# Side-chain changes in a minibinder against YbeY

The target was endoribonuclease YbeY from Bacillota.

Target sequence: MTVTIENEYIPEYKEDMPALDYQKVAEDVLSGFLDATQCPYEAEVNILITGNDAIREINREQRGIDSITDVLSFPLHEYSQPAAFDELDEDSFDDFDPESGELLLGDIVLCLPRIREQAVMYGHSFLREYAFLIVHSLLHLVGYDHMSRADEERMTAMQDTIMNDLGITREGGKEKQL

Starting binder sequence: KFFAGLVLNNGEIVSLTVDPDDFNVDDPEEFLEELLEVADELAEENGADEEDTARLYKAAYRVFLRIRYSLQ

Backbone model:
Amino acid sequence: MTVTIENEYIPEYKEDMPALDYQKVAEDVLSGFLDATQCPYEAEVNILITGNDAIREINREQRGIDSITDVLSFPLHEYSQPAAFDELDEDSFDDFDPESGELLLGDIVLCLPRIREQAVMYGHSFLREYAFLIVHSLLHLVGYDHMSRADEERMTAMQDTIMNDLGITREGGKEKQL
Amino acid sequence: KFFAGLVLNNGEIVSLTVDPDDFNVDDPEEFLEELLEVADELAEENGADEEDTARLYKAAYRVFLRIRYSLQ
């Protein structure tokens, strides 16, 4: 599996970029996600860490929404059911990296200032909020959504399963170094 | 309309932004070749080393796939 992180966020002050092993946390999240969804493939994901202005521009250009958001997800396959990996064709150049053979999950864009604000607002660690949004985005990349109550319950259940398996709790008590 | 961002080893921030209307997207081999040429130009303009040049080619390939996905 491969996690590629591009961090283009330039903080005005040192404390605006919390000290964290961003790469290791994202790798542990991807590993836990692949295990929980029973993905039969080695997979890769690309993560862009950026700021308010850049994500607003992306949101406007890609979604027609001129606003800041905490995360954007861009899938590369339209799954017929969530995590329906058995419908993929390994011979298709659209889904697999021809050099590595890895499944290309897509792109995740994270707005670091909004993650920091949300962690403070919700009383969560920055690590927990960072991991949470990556799990959420990965689920979207493989076809989970929350358009109906049933879909929302299914996505939330999987979200909670992955976060619990990683040892990252919603209650803000004990957090594990991933 | 479509993007990829990289931070090079030399610290330069590079962005690839692609409007599909500027390209012949109906010929995917030609379209990919053109995107790889843009990536090569970005690598030269920003002093990318061999590793970062390969990363730029991979980024162009991801943008190519995203555009093909959106056209389906």

Every structure and binding outcome described here was predicted by computer rather than measured.

1. The first variant had methionine in place of the binder's Arg66, and computed binding fell sharply. From helix 2, the arginine had formed a hydrogen bond to target Gln62 and a salt bridge to Asp107, while resting against Phe74. Methionine is long but uncharged, so losing the polar links may explain why the variant could not be placed reliably on the target. The starting design remained the parent, the best design so far.

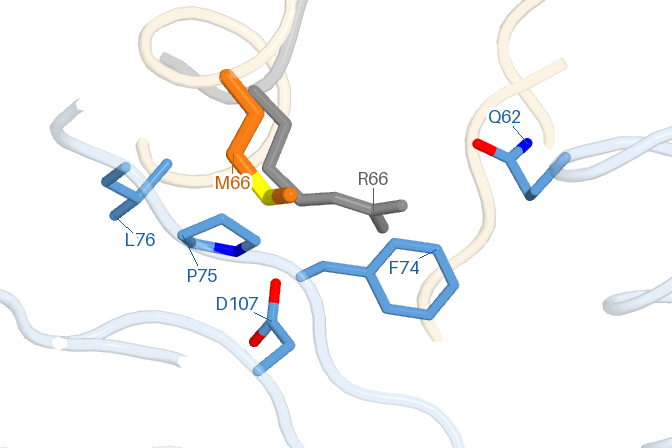
Methionine (orange) in place of binder Arg66 (gray), laid onto the parent's pose, with target Gln62, Phe74 and Asp107 in blue. The close-ups each come from a single predicted structure, whose polar contacts are dashed; the description keeps to bonds found in a majority of the models.

2. This variant had threonine in place of both Phe2 and Val7, glycine in place of Leu65 and glutamate in place of Tyr69. The predicted effect was strongly negative. Binder Phe2 had only grazed target Gln62, but Val7 had met target Glu8, Leu65 had met Leu76 and Asp94, and Tyr69 had covered the target loop from Pro75 to Glu78. Removing so much nonpolar surface probably hurt, though no single change could be blamed.

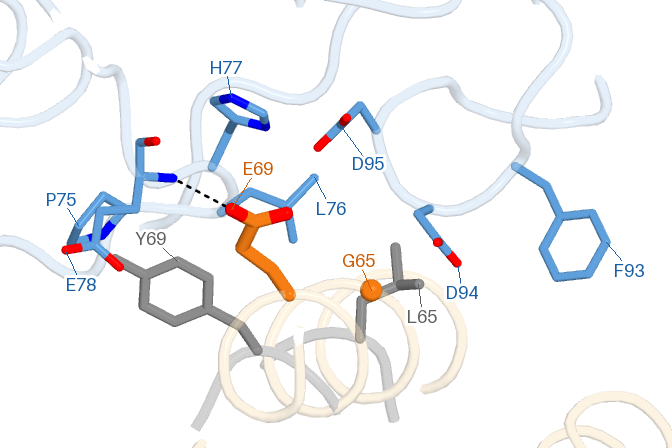
Glutamate in place of Tyr69 and glycine in place of Leu65, near target Leu76, Glu78 and Asp94.

3. With threonine in place of Lys58, computed binding went far down. This helix 2 lysine had formed salt bridges with the target's Glu44 and Asp97. Short, neutral threonine presumably had neither the reach nor the charge to engage those acids, and the parent was kept.

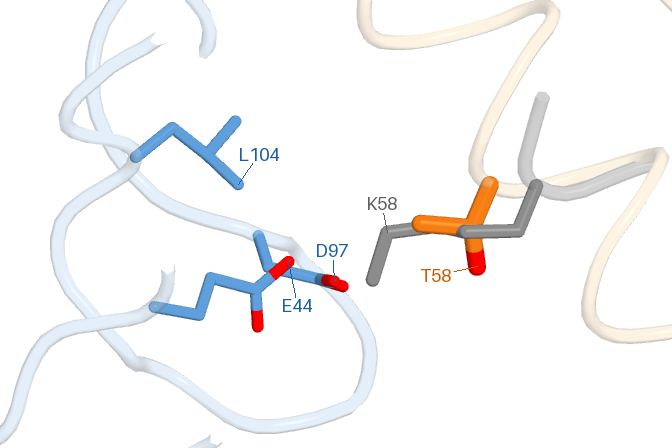
Threonine in place of Lys58, with target Glu44, Asp97 and Leu104.

4. Valine in place of Leu65 had a large negative effect on predicted binding. The leucine, on helix 2, had nestled against the target's loop residues Leu76 and Asp94. Valine is also hydrophobic, but it is shorter and branches beside the backbone, so it may have left a gap or suited the helix less well.

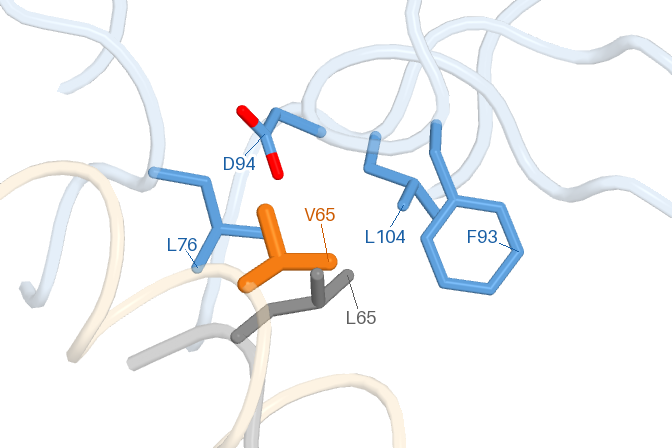
Valine in place of Leu65, with target Leu76, Phe93 and Asp94.

5. The next variant combined valine in place of both Phe3 and Tyr61, glutamate in place of Ile13 and tyrosine in place of Leu65. Computed binding dropped steeply. In the parent, Phe3 had leaned on target Ile58, and Ile13 had brushed target Glu8. Binder Tyr61 had engaged target Phe93 and Pro98, next to the contacts of Leu65. No dependable complex was predicted, and the four effects could not be separated.

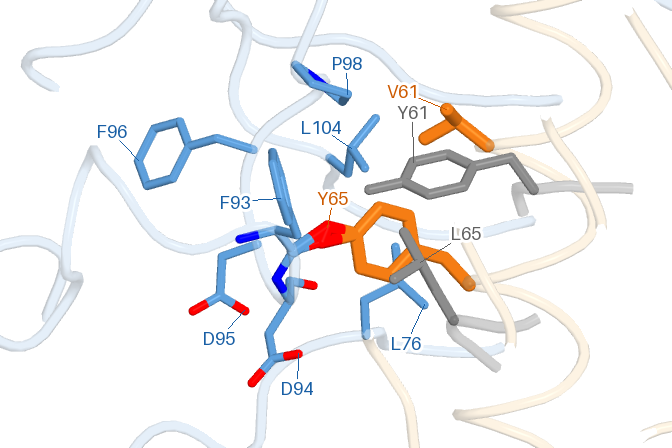
Tyrosine in place of Leu65 and valine in place of Tyr61, with target Leu76, Phe93, Asp94 and Pro98.

6. Serine in place of Arg62 sent computed binding down heavily. This helix 2 arginine had lain against target Asn46, hydrogen-bonded to it and formed a salt bridge with Asp107. Serine can make hydrogen bonds, but it lacks charge and was probably too short to reach these target strands.

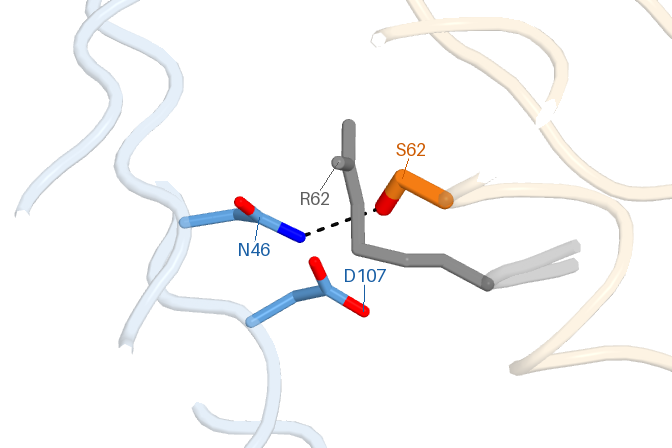
Serine in place of Arg62, with target Asn46 and Asp107.

7. With leucine in place of Tyr69, computed binding went up. Near the end of helix 2, the tyrosine had spanned target Pro75, Leu76, His77 and Glu78. Leucine touched just Leu76 and His77, while binder Arg62 gained close contact with target Asp107. The smaller hydrophobic side chain may have let the helix settle more snugly. This variant became the parent.

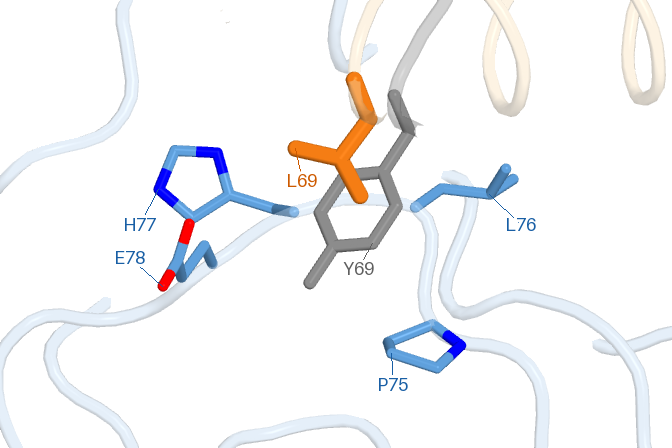
Leucine in place of Tyr69, beside the target loop from Pro75 to Glu78.

8. Isoleucine went in place of Arg55, and the predicted effect was severely negative. The arginine had reached from helix 2 to form a salt bridge with target Glu6. A nonpolar side chain cannot pair with that acid, which likely accounted for the loss. The change was not kept.

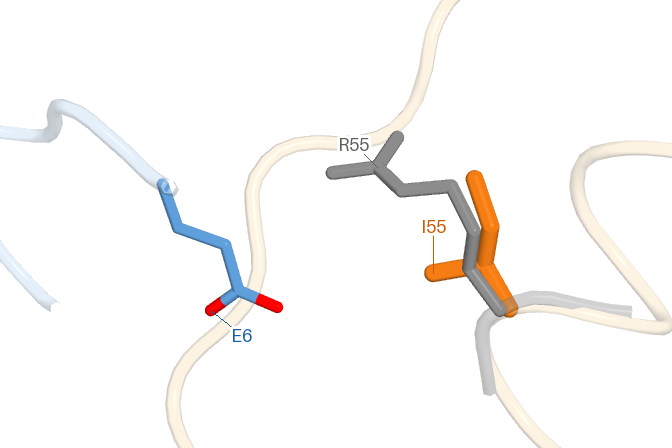
Isoleucine in place of Arg55, with target Glu6.

9. Leucine in place of Tyr61 lowered computed binding greatly. The helix 2 tyrosine had hydrogen-bonded to the backbone of target Phe93 and pressed against Pro98 and Leu104. Leucine has neither the hydroxyl nor the broad ring, suggesting that this parent depended on one or both.

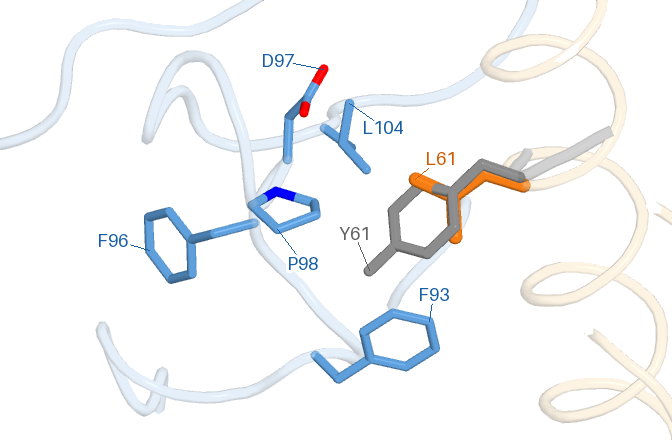
Leucine in place of Tyr61, with target Phe93, Pro98 and Leu104.

10. When alanine stood in place of Val7, computed binding fell a long way. On strand 1, the valine had made a backbone hydrogen bond to target Glu6 and sat against Glu8. Alanine retains the backbone groups, so its smaller surface and weaker preference for strands were the likelier causes.

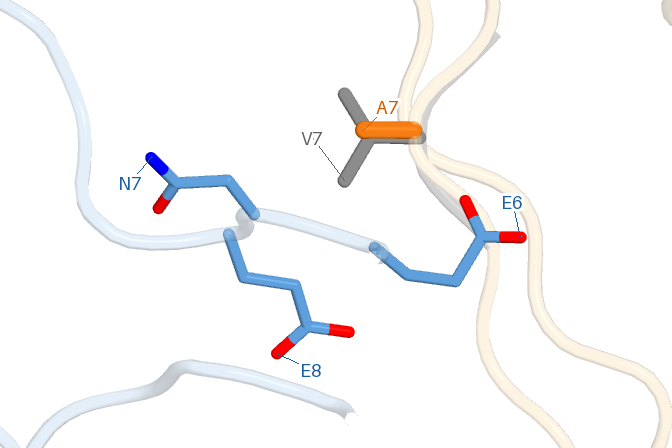
Alanine in place of Val7, with target Glu6, Asn7 and Glu8.

11. Tyrosine in place of Leu65, now as a lone change, had a strongly negative predicted effect. The ring may have been too bulky for the space leucine occupied beside target Leu76 and Asp94. Since the smaller valine had also fared badly, this position appeared to need a close match in shape.

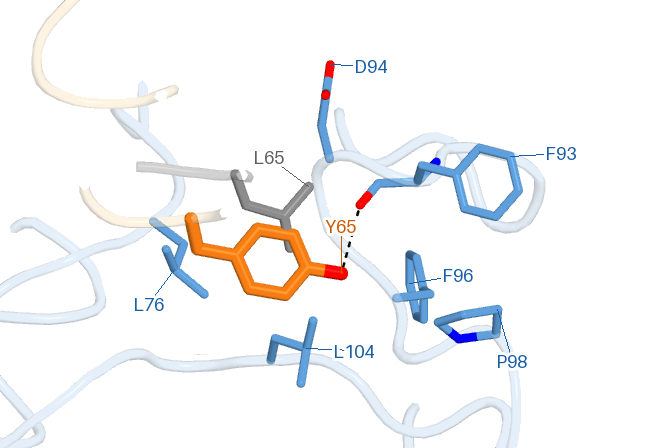
Tyrosine in place of Leu65, with target Leu76, Phe93 and Asp94.

12. This variant carried lysine in place of Leu6, asparagine in place of Tyr61, alanine in place of Arg66 and aspartate in place of Arg68. Computed binding plunged. In this parent, Leu6 had contacted target Glu6, Tyr61 had held Phe93, Pro98 and Leu104, and Arg66 had lain along Phe74 and Leu76. Binder Arg68 had paired with target Asp94, which an aspartate would be expected to repel. Any of these changes could have contributed.

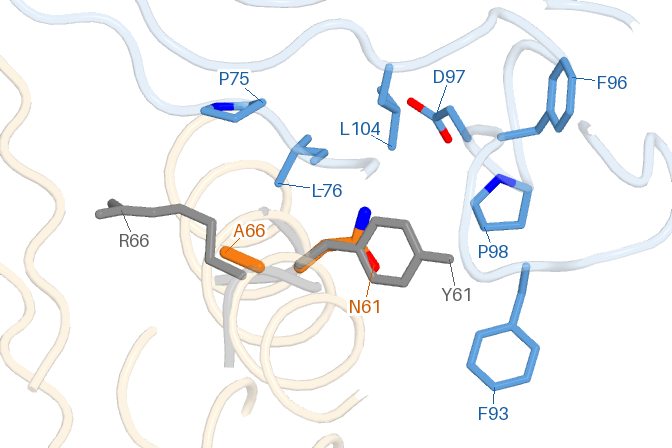
Asparagine in place of Tyr61 and alanine in place of Arg66, laid onto the parent's pose, with target Leu76, Phe93 and Pro98.

13. For isoleucine in place of Tyr61, the predicted effect was large and negative. Like leucine, isoleucine could not supply the hydrogen bond to the target's Phe93 backbone, and it may have covered Pro98 and Leu104 less well. Hydrophobicity alone seemed insufficient here in this parent, which was retained.

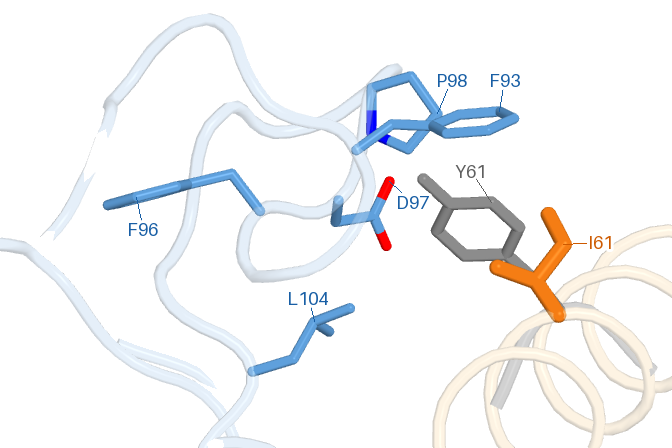
Isoleucine in place of Tyr61, with target Phe93, Pro98 and Leu104.

14. Isoleucine in place of Gly5 raised computed binding. The strand 1 glycine had made only faint contact with target Glu6 and Leu48, whereas isoleucine fitted against Glu8 and Leu48. It probably filled unused space, and its branched side chain may also have steadied the strand. The change was carried forward alongside Leu69.

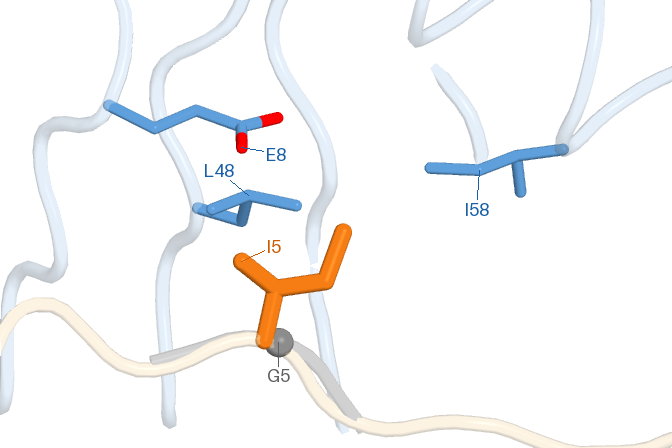
Isoleucine in place of Gly5, with target Glu8, Leu48 and Ile58.

15. This variant had leucine in place of both Phe3 and Tyr61, tyrosine in place of Leu36 and lysine in place of Arg68. The predicted effect was positive, and all four were kept. Binder Leu3 only skimmed target Ile58, Glu61 and Gln62, where phenylalanine had rested on Ile58. Position 36, on helix 1, had no lasting target contact before or after. Binder Leu61 retained target Leu104 but lost Phe93 and Pro98, Lys68 preserved the salt bridge to Asp94, and Lys58 gained close contact with Glu44. These contacts did not explain the gain. Leu61 had been very costly in variant 9, so its effect apparently depended on Ile5 or the accompanying changes.

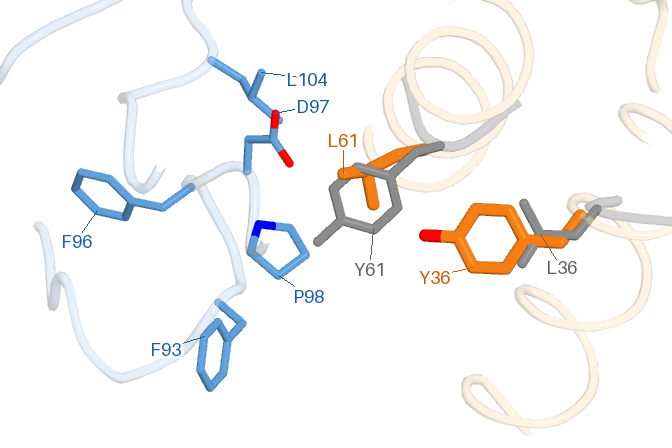
Leucine in place of Tyr61 and tyrosine in place of Leu36, with target Phe93, Pro98 and Leu104.

Variant 15 was the best design overall, with a confidently modelled interface and computed binding far above the start. It carried Leu3, Ile5, Tyr36, Leu61, Lys68 and Leu69.

Final binder sequence: KFLAILVLNNGEIVSLTVDPDDFNVDDPEEFLEELYEVADELAEENGADEEDTARLYKAALRVFLRIKLSLQ

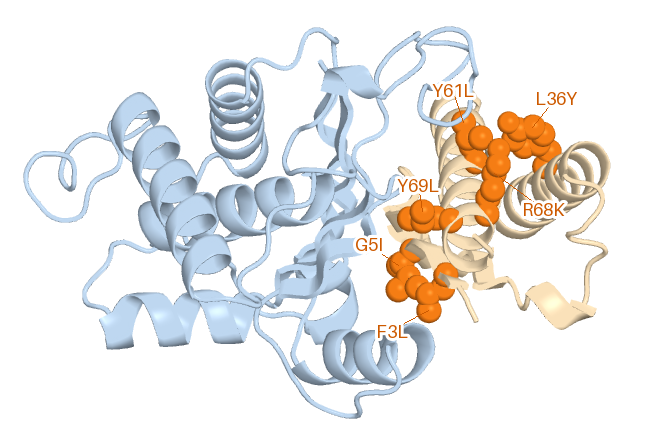
The whole final complex, with the target pale blue, the binder pale orange and side chains that differ from the start as orange spheres.

Against this target, the predictions favored long, positively charged side chains along binder helix 2: Arg55 for target Glu6, Lys58 for Glu44 and Asp97, Arg62 for Asn46 and Asp107, and Arg66 for Gln62, Phe74 and Leu76. Either arginine or lysine at binder position 68 paired with target Asp94. They also favored leucines at binder positions 65 and 69 against target Leu76, and branched hydrophobic residues at 5 and 7 against the target strands bearing Glu8 and Leu48.

The changes to avoid, by these predictions, were neutral replacements at binder positions 55, 58, 62 and 66, a smaller residue at 7, and a smaller or bulkier one at 65. Tyrosine was the safer choice at 61, where leucine was accommodated only together with other changes.